# Editing a minibinder against YhbY

The target is the ribosome assembly RNA-binding protein YhbY from Bacillota.

Target sequence: MTSKQRAKLRSLAMKTEPIYQIGKGGVSAAMLEGLSAALEKRELIKITVLRTCEQKASQIIEALARQLNAEPVTAVGNKIVLYRRSANENIEHIEF

Starting binder sequence: SPARDFYEIFMGHSPKMSREESREQFNMLSLDQAKELLEIMESEKGVSEEAIELLREVIREKQ

Folding the sequences together gives this model.
Amino acid sequence: MTSKQRAKLRSLAMKTEPIYQIGKGGVSAAMLEGLSAALEKRELIKITVLRTCEQKASQIIEALARQLNAEPVTAVGNKIVLYRRSANENIEHIEF
Amino acid sequence: SPARDFYEIFMGHSPKMSREESREQFNMLSLDQAKELLEIMESEKGVSEEAIELLREVIREKQ
């Protein structure tokens, strides 16, 4: 992924509302399945990491990106943003 | 919508969650999003009445 592509994703991320959050229980397999489905629908998702979560956003984004086969876009404050191109031909894909 | 996306994640996740954890998830929603979620939950089959009542409590607290 190029610097221009990352800059575009970060710009889009600024306008993206969180769709879920990670709290005291951390990230479960059930949560991963839901996040993967959301990536297939949206390609770019934002997640809030609550203060009750023992892990920091920077640690969680790295693990999530690996587990979801997604690109880690940003981890600023208590927000993380992930990108993954969808295989669904029926959506409007993010274009670079 | 964000409320629909939240609903789908929540329903797969909620069997493993405590009531307190579910409340934390609902609290992140804006009032408008929580109301949209309530409409979705009341219209869908298989949603526990406990989850619906908890969301109603959260909506009341936000108003």

All structures and binding effects described here are computed rather than measured.

## H13->L

With H13->L, the binder likely ranks below its parent, the starting design. In binder helix 1, H13 hydrogen-bonds to target Y20 and rests against Y20 and M31. Leucine's side chain cannot form that bond, which may explain the drop, though the mutant has no reliable modelled pose. H13 stays.

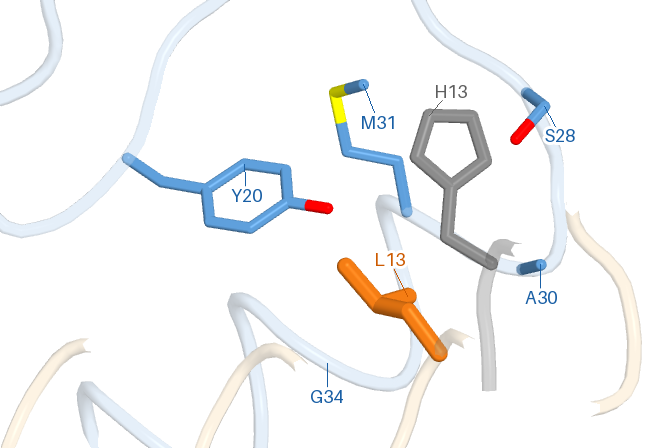
H13->L near target Y20, A30 and M31, with the old side chain gray, the new one orange and target residues blue. The close-ups each come from a single predicted structure, whose polar contacts are dashed; the text goes by what most predictions agree on, which may be fewer bonds.

## I9->M

Following I9->M, the complex is predicted to be less stable. I9, in helix 1, lies against target I19, Y20, G34 and A38. Methionine is also hydrophobic, but its longer, more flexible chain may suit this patch less well than a compact, branched one. The mutant's placement is too uncertain to check this, and I9 is kept.

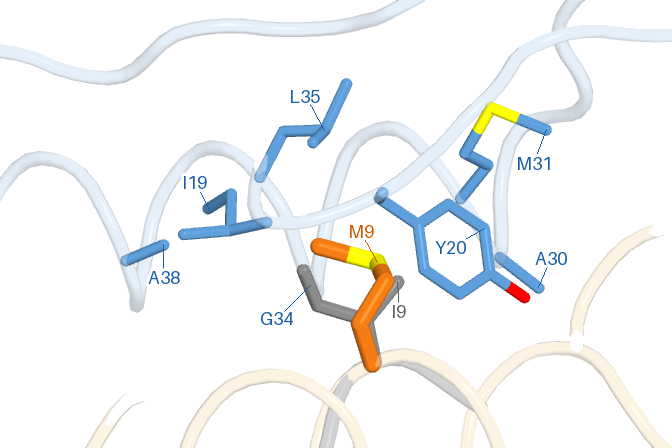
I9->M laid onto the parent's pose, among target I19, Y20, G34, L35 and A38.

## G12->A

The G12->A mutant's predicted binding far outperforms the parent's. G12, in helix 1, only grazes target A30, and alanine just brushes A30 and G34. Elsewhere, binder E24 gains hydrogen bonds to target T52 and the backbone of target K24. With so little direct contact, a plausible explanation is that alanine, which favors helices far more than glycine does, steadies the binding face. This mutant becomes the parent.

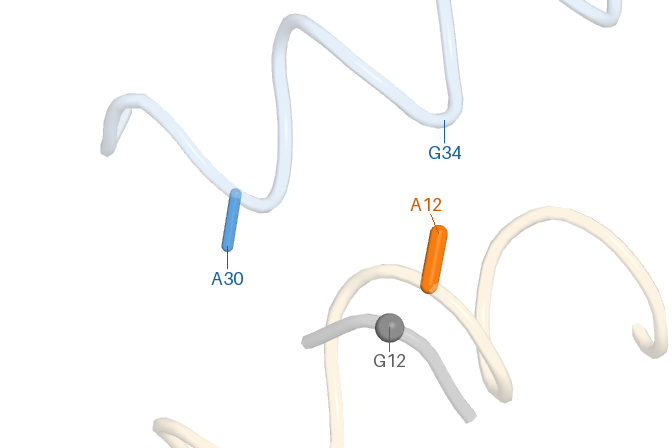
G12->A beside target A30 and G34.

## F6->W

With F6->W, the binder likely ranks far below the parent. F6, in helix 1, leans on target Y20. Tryptophan keeps that contact and also touches and hydrogen-bonds to target Q21. Binder Q25 gains a backbone hydrogen bond to Q21, while binder E24 loses its bond to the target K24 backbone. The larger ring may disturb the surrounding fit, but the contacts do not explain so large a drop. F6 remains.

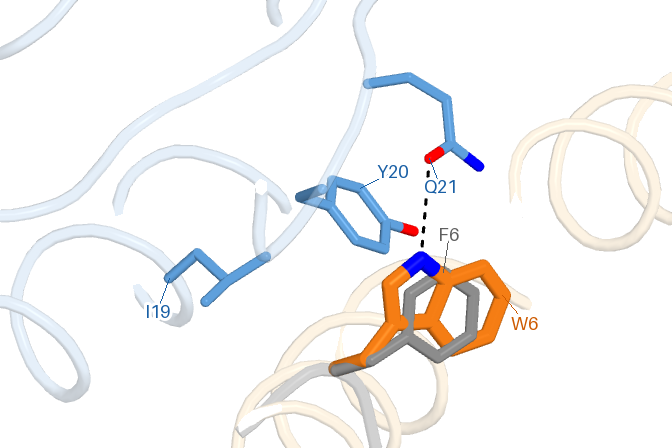
F6->W beside target I19, Y20 and Q21.

## H13->W

Following H13->W, the complex is predicted to be much less stable. In the parent, H13 hydrogen-bonds to target Y20 and fits against Y20, A30 and M31. Tryptophan can donate a hydrogen bond too, but its bulky ring probably cannot reproduce histidine's geometry. No dependable pose emerges, and the edit is dropped.

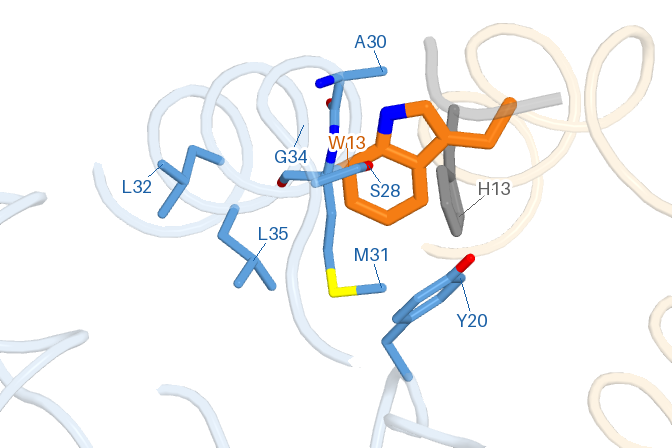
H13->W among target Y20, A30, M31 and L35.

## Q25->N

The Q25->N mutant's computed binding falls far short of the parent's. From helix 2, Q25 lies against target Y20 and Q21 and hydrogen-bonds to the Q21 backbone. Asparagine carries the same amide on a chain one carbon shorter, so it may fail to reach that backbone, although its pose is uncertain. Q25 is retained.

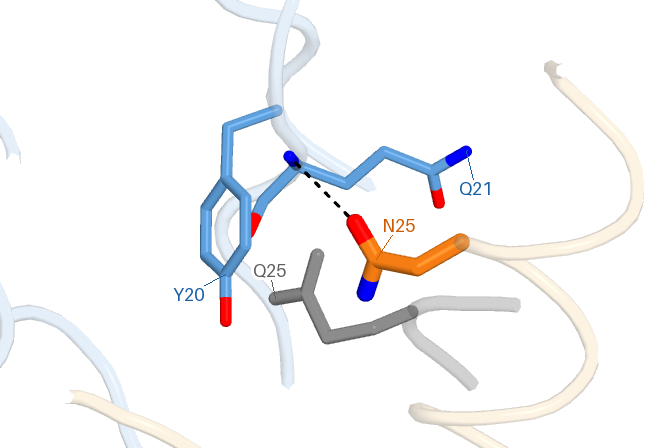
Q25->N next to target Y20 and Q21.

## F10->V

With F10->V, the binder likely ranks far below the parent. F10, in helix 1, makes only glancing contact with target Y20, and the mutant cannot be placed with confidence. So slight a contact hardly explains the loss; the ring may instead support the binder's own fold. The parent keeps F10.

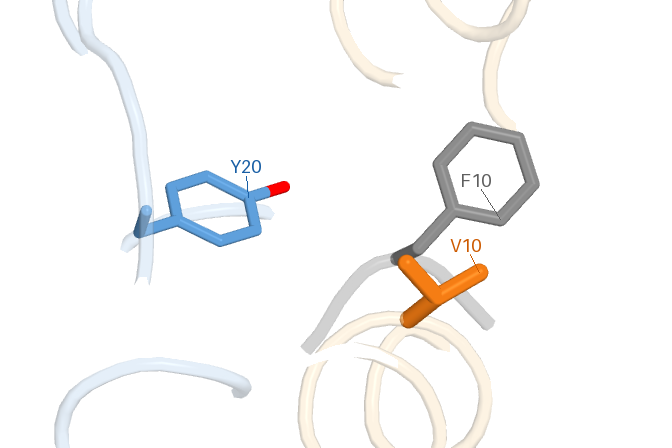
F10->V near target Y20.

## P2->I

Following P2->I, the complex is predicted to be more stable. At the start of helix 1, proline and isoleucine both rest against target E17, so the contacts offer no clear reason. Isoleucine may cover the nonpolar stem of that glutamate better, or free the backbone from proline's constraint. The new parent carries G12->A and P2->I.

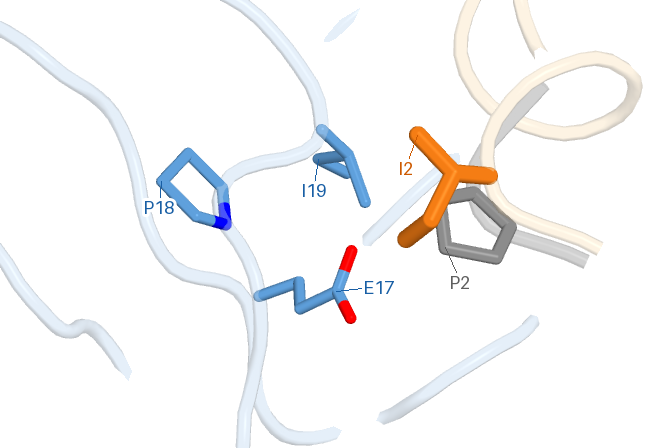
P2->I beside target E17, P18 and I19.

## M17->F

The M17->F mutant's predicted binding underperforms the parent's by a wide margin. In this binder loop, either side chain only skims target Y20. However, binder I9 loses its packing against target L35 and A38, suggesting that the rigid ring nudges helix 1 out of place. M17 stays.

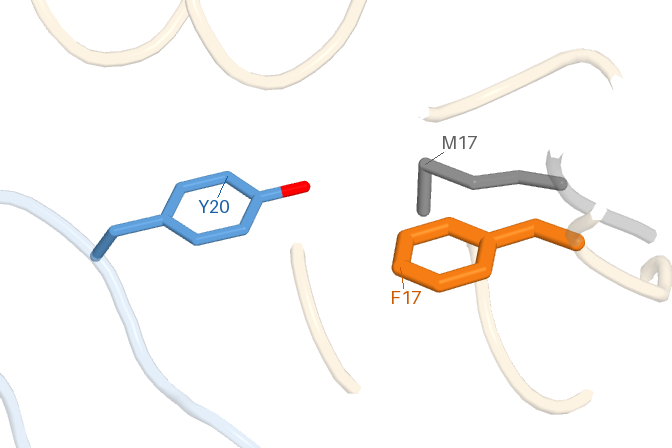
M17->F near target Y20.

## K16->V

With K16->V, the binder likely ranks above the parent. At the end of helix 1, both residues touch target A30. That alanine's methyl group offers nothing to lysine's charge, so a small hydrophobic side chain may be the better match. K16->V joins G12->A and P2->I in the parent.

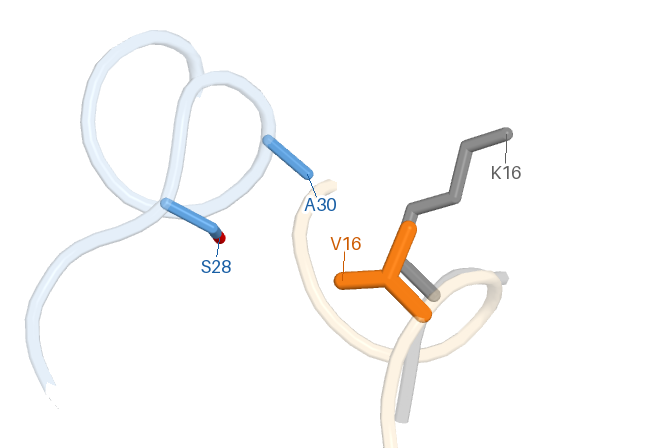
K16->V beside target S28 and A30.

## I9->V

Following I9->V, the complex is expected to be about equally stable. Valine keeps isoleucine's contacts with target Y20, G34 and L35 but gives up I19 and A38. Taken with the methionine result, this suggests that a compact, branched shape matters more here than covering the whole patch. With no clear gain, the parent keeps I9.

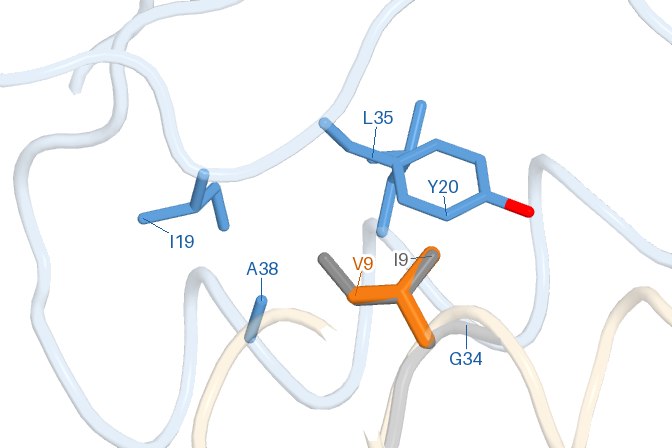
I9->V among target I19, Y20, G34, L35 and A38.

## F10->V on the updated parent

The F10->V mutant's predicted binding falls far below that of this parent too. This time there is a pose to inspect, and valine packs against target Y20, which phenylalanine only brushes. Closer contact with a poorer outcome again points away from the interface, perhaps to a cavity left within the binder. F10 is retained.

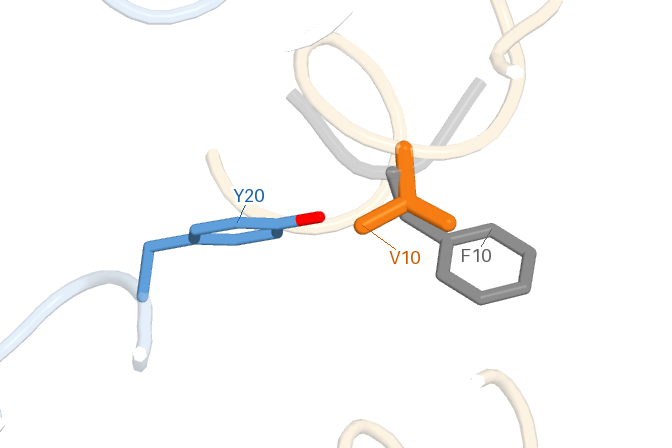
F10->V in the updated parent, next to target Y20.

## H13->L on the updated parent

With H13->L, the binder likely ranks far below the current parent. Leucine keeps histidine's packing against target Y20, A30 and M31 but lacks the hydrogen bond to Y20. Binder D5 also loses contact with target I19, and binder I9 with target L35 and A38. The hydrogen bond may therefore help align helix 1 in a way that hydrophobic packing alone cannot. H13 stays.

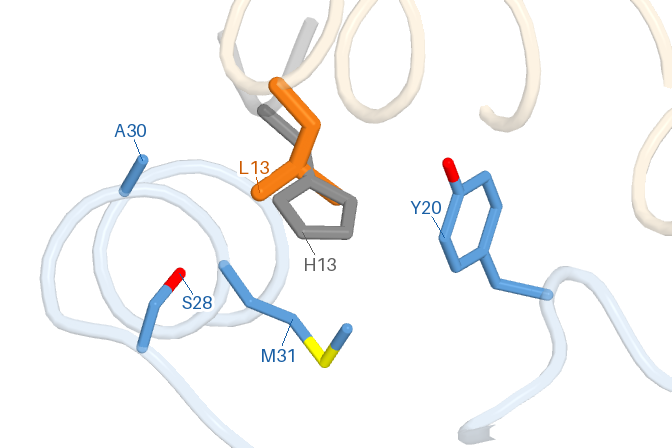
H13->L in the updated parent, beside target Y20, S28, A30 and M31.

## Q25->K

Following Q25->K, the complex is predicted to be far less stable. The binder adopts a different pose: whereas glutamine meets target Y20 and Q21, lysine lies against target A30 and E33 and forms a salt bridge with E33. That charge pair apparently cannot make up for the original fit, including the amide's hydrogen bond to the Q21 backbone. The parent is unchanged.

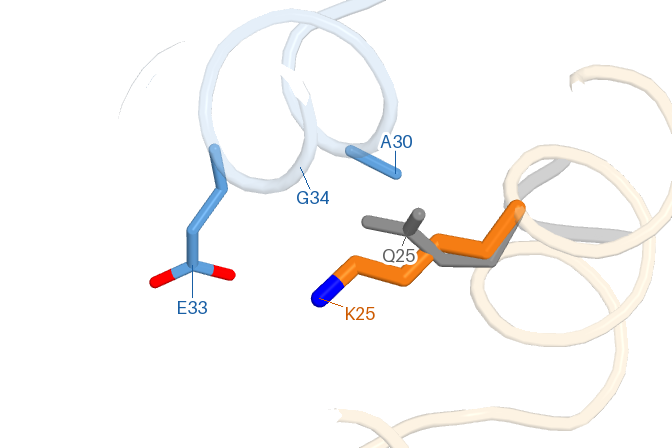
Q25->K near target A30, E33 and G34, with the parent laid onto the new pose.

## V16->Y

The V16->Y mutant's computed binding underperforms the parent's. Tyrosine, like valine, rests on target A30, so the contacts do not distinguish them. A large ring with a polar tip may simply be more than this small nonpolar spot can use. V16 is kept.

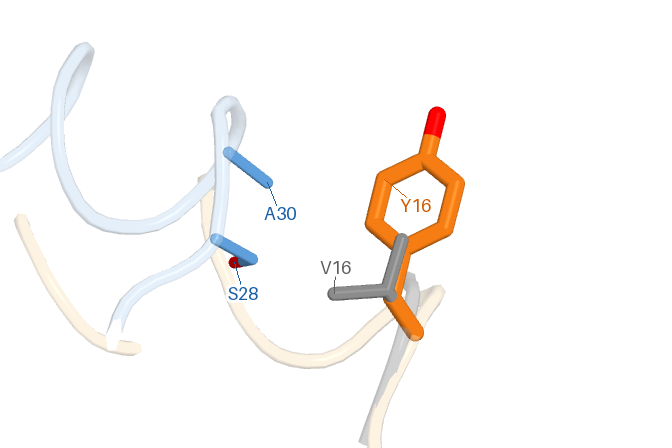
V16->Y beside target S28 and A30.

## Q25->F

With Q25->F, the binder likely ranks far below the parent. The pose shifts, and phenylalanine meets target G34 instead of Y20 and Q21. Binder I2 moves from target E17 to I19, binder D5 trades packing on target I19 and R42 for K41, and binder I9 picks up target A37. Together with asparagine and lysine, this suggests that the position needs both glutamine's amide and its reach. Q25 remains.

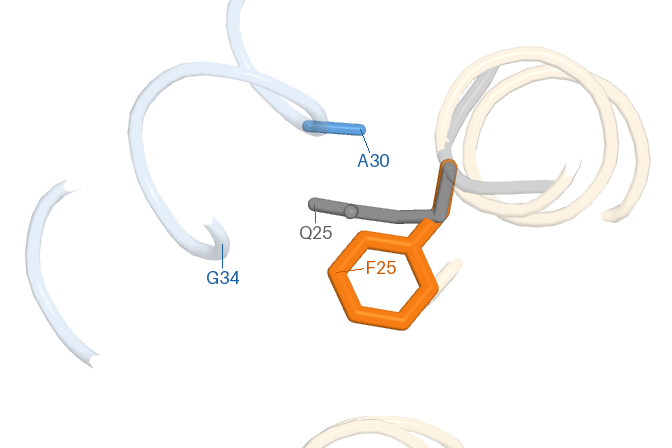
Q25->F near target A30 and G34, with the parent laid onto the new pose.

## The design with P2->I, G12->A and K16->V

The best design in the series carries these three edits, all in helix 1. Its interface is modelled with confidence, and it is predicted to bind far better than the starting design.

Final binder sequence: SIARDFYEIFMAHSPVMSREESREQFNMLSLDQAKELLEIMESEKGVSEEAIELLREVIREKQ

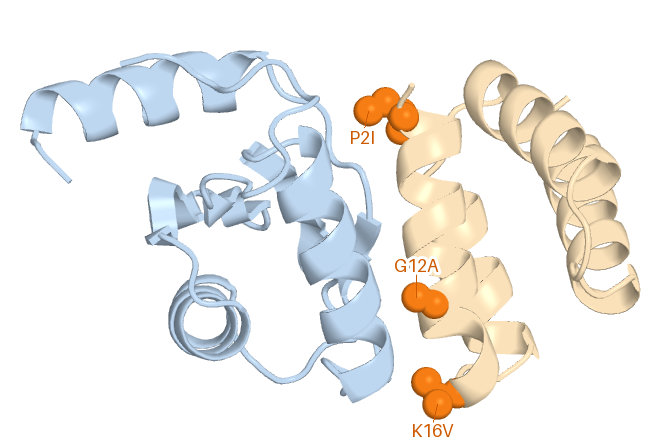
The final complex, with the target pale blue, the binder pale orange and the side chains from P2->I, G12->A and K16->V as orange spheres.

## What YhbY wants from a binder

The predictions favor an interface built around target Y20 and Q21. Binder F6, I9, H13, Q25 and M28 gather around the tyrosine. Histidine is preferred at 13 and glutamine at 25, probably because each combines packing with a well-placed hydrogen bond. Position 9 suits a branched hydrophobic residue, isoleucine or valine, and position 6 suits phenylalanine over tryptophan.

Polar contacts surround this center. Binder D5 forms salt bridges with target K41 and R42, and binder E8 with K41. Binder E21 hydrogen-bonds to the target G25 backbone, binder E24 to target Q21 and T52, and binder Q33 to target E17. These binder positions, like M28, go unedited, so their individual importance is untested.

The predicted gains come from modest nonpolar residues at the rim: alanine at 12 above all, then isoleucine at 2 and valine at 16. The predictions disfavor bulkier rings at 6 and 13, leucine at 13, methionine at 9, tyrosine at 16, and a shorter, positively charged or aromatic replacement at 25. They also favor keeping binder F10 and M17, which scarcely touch the target but may hold the binding face in shape.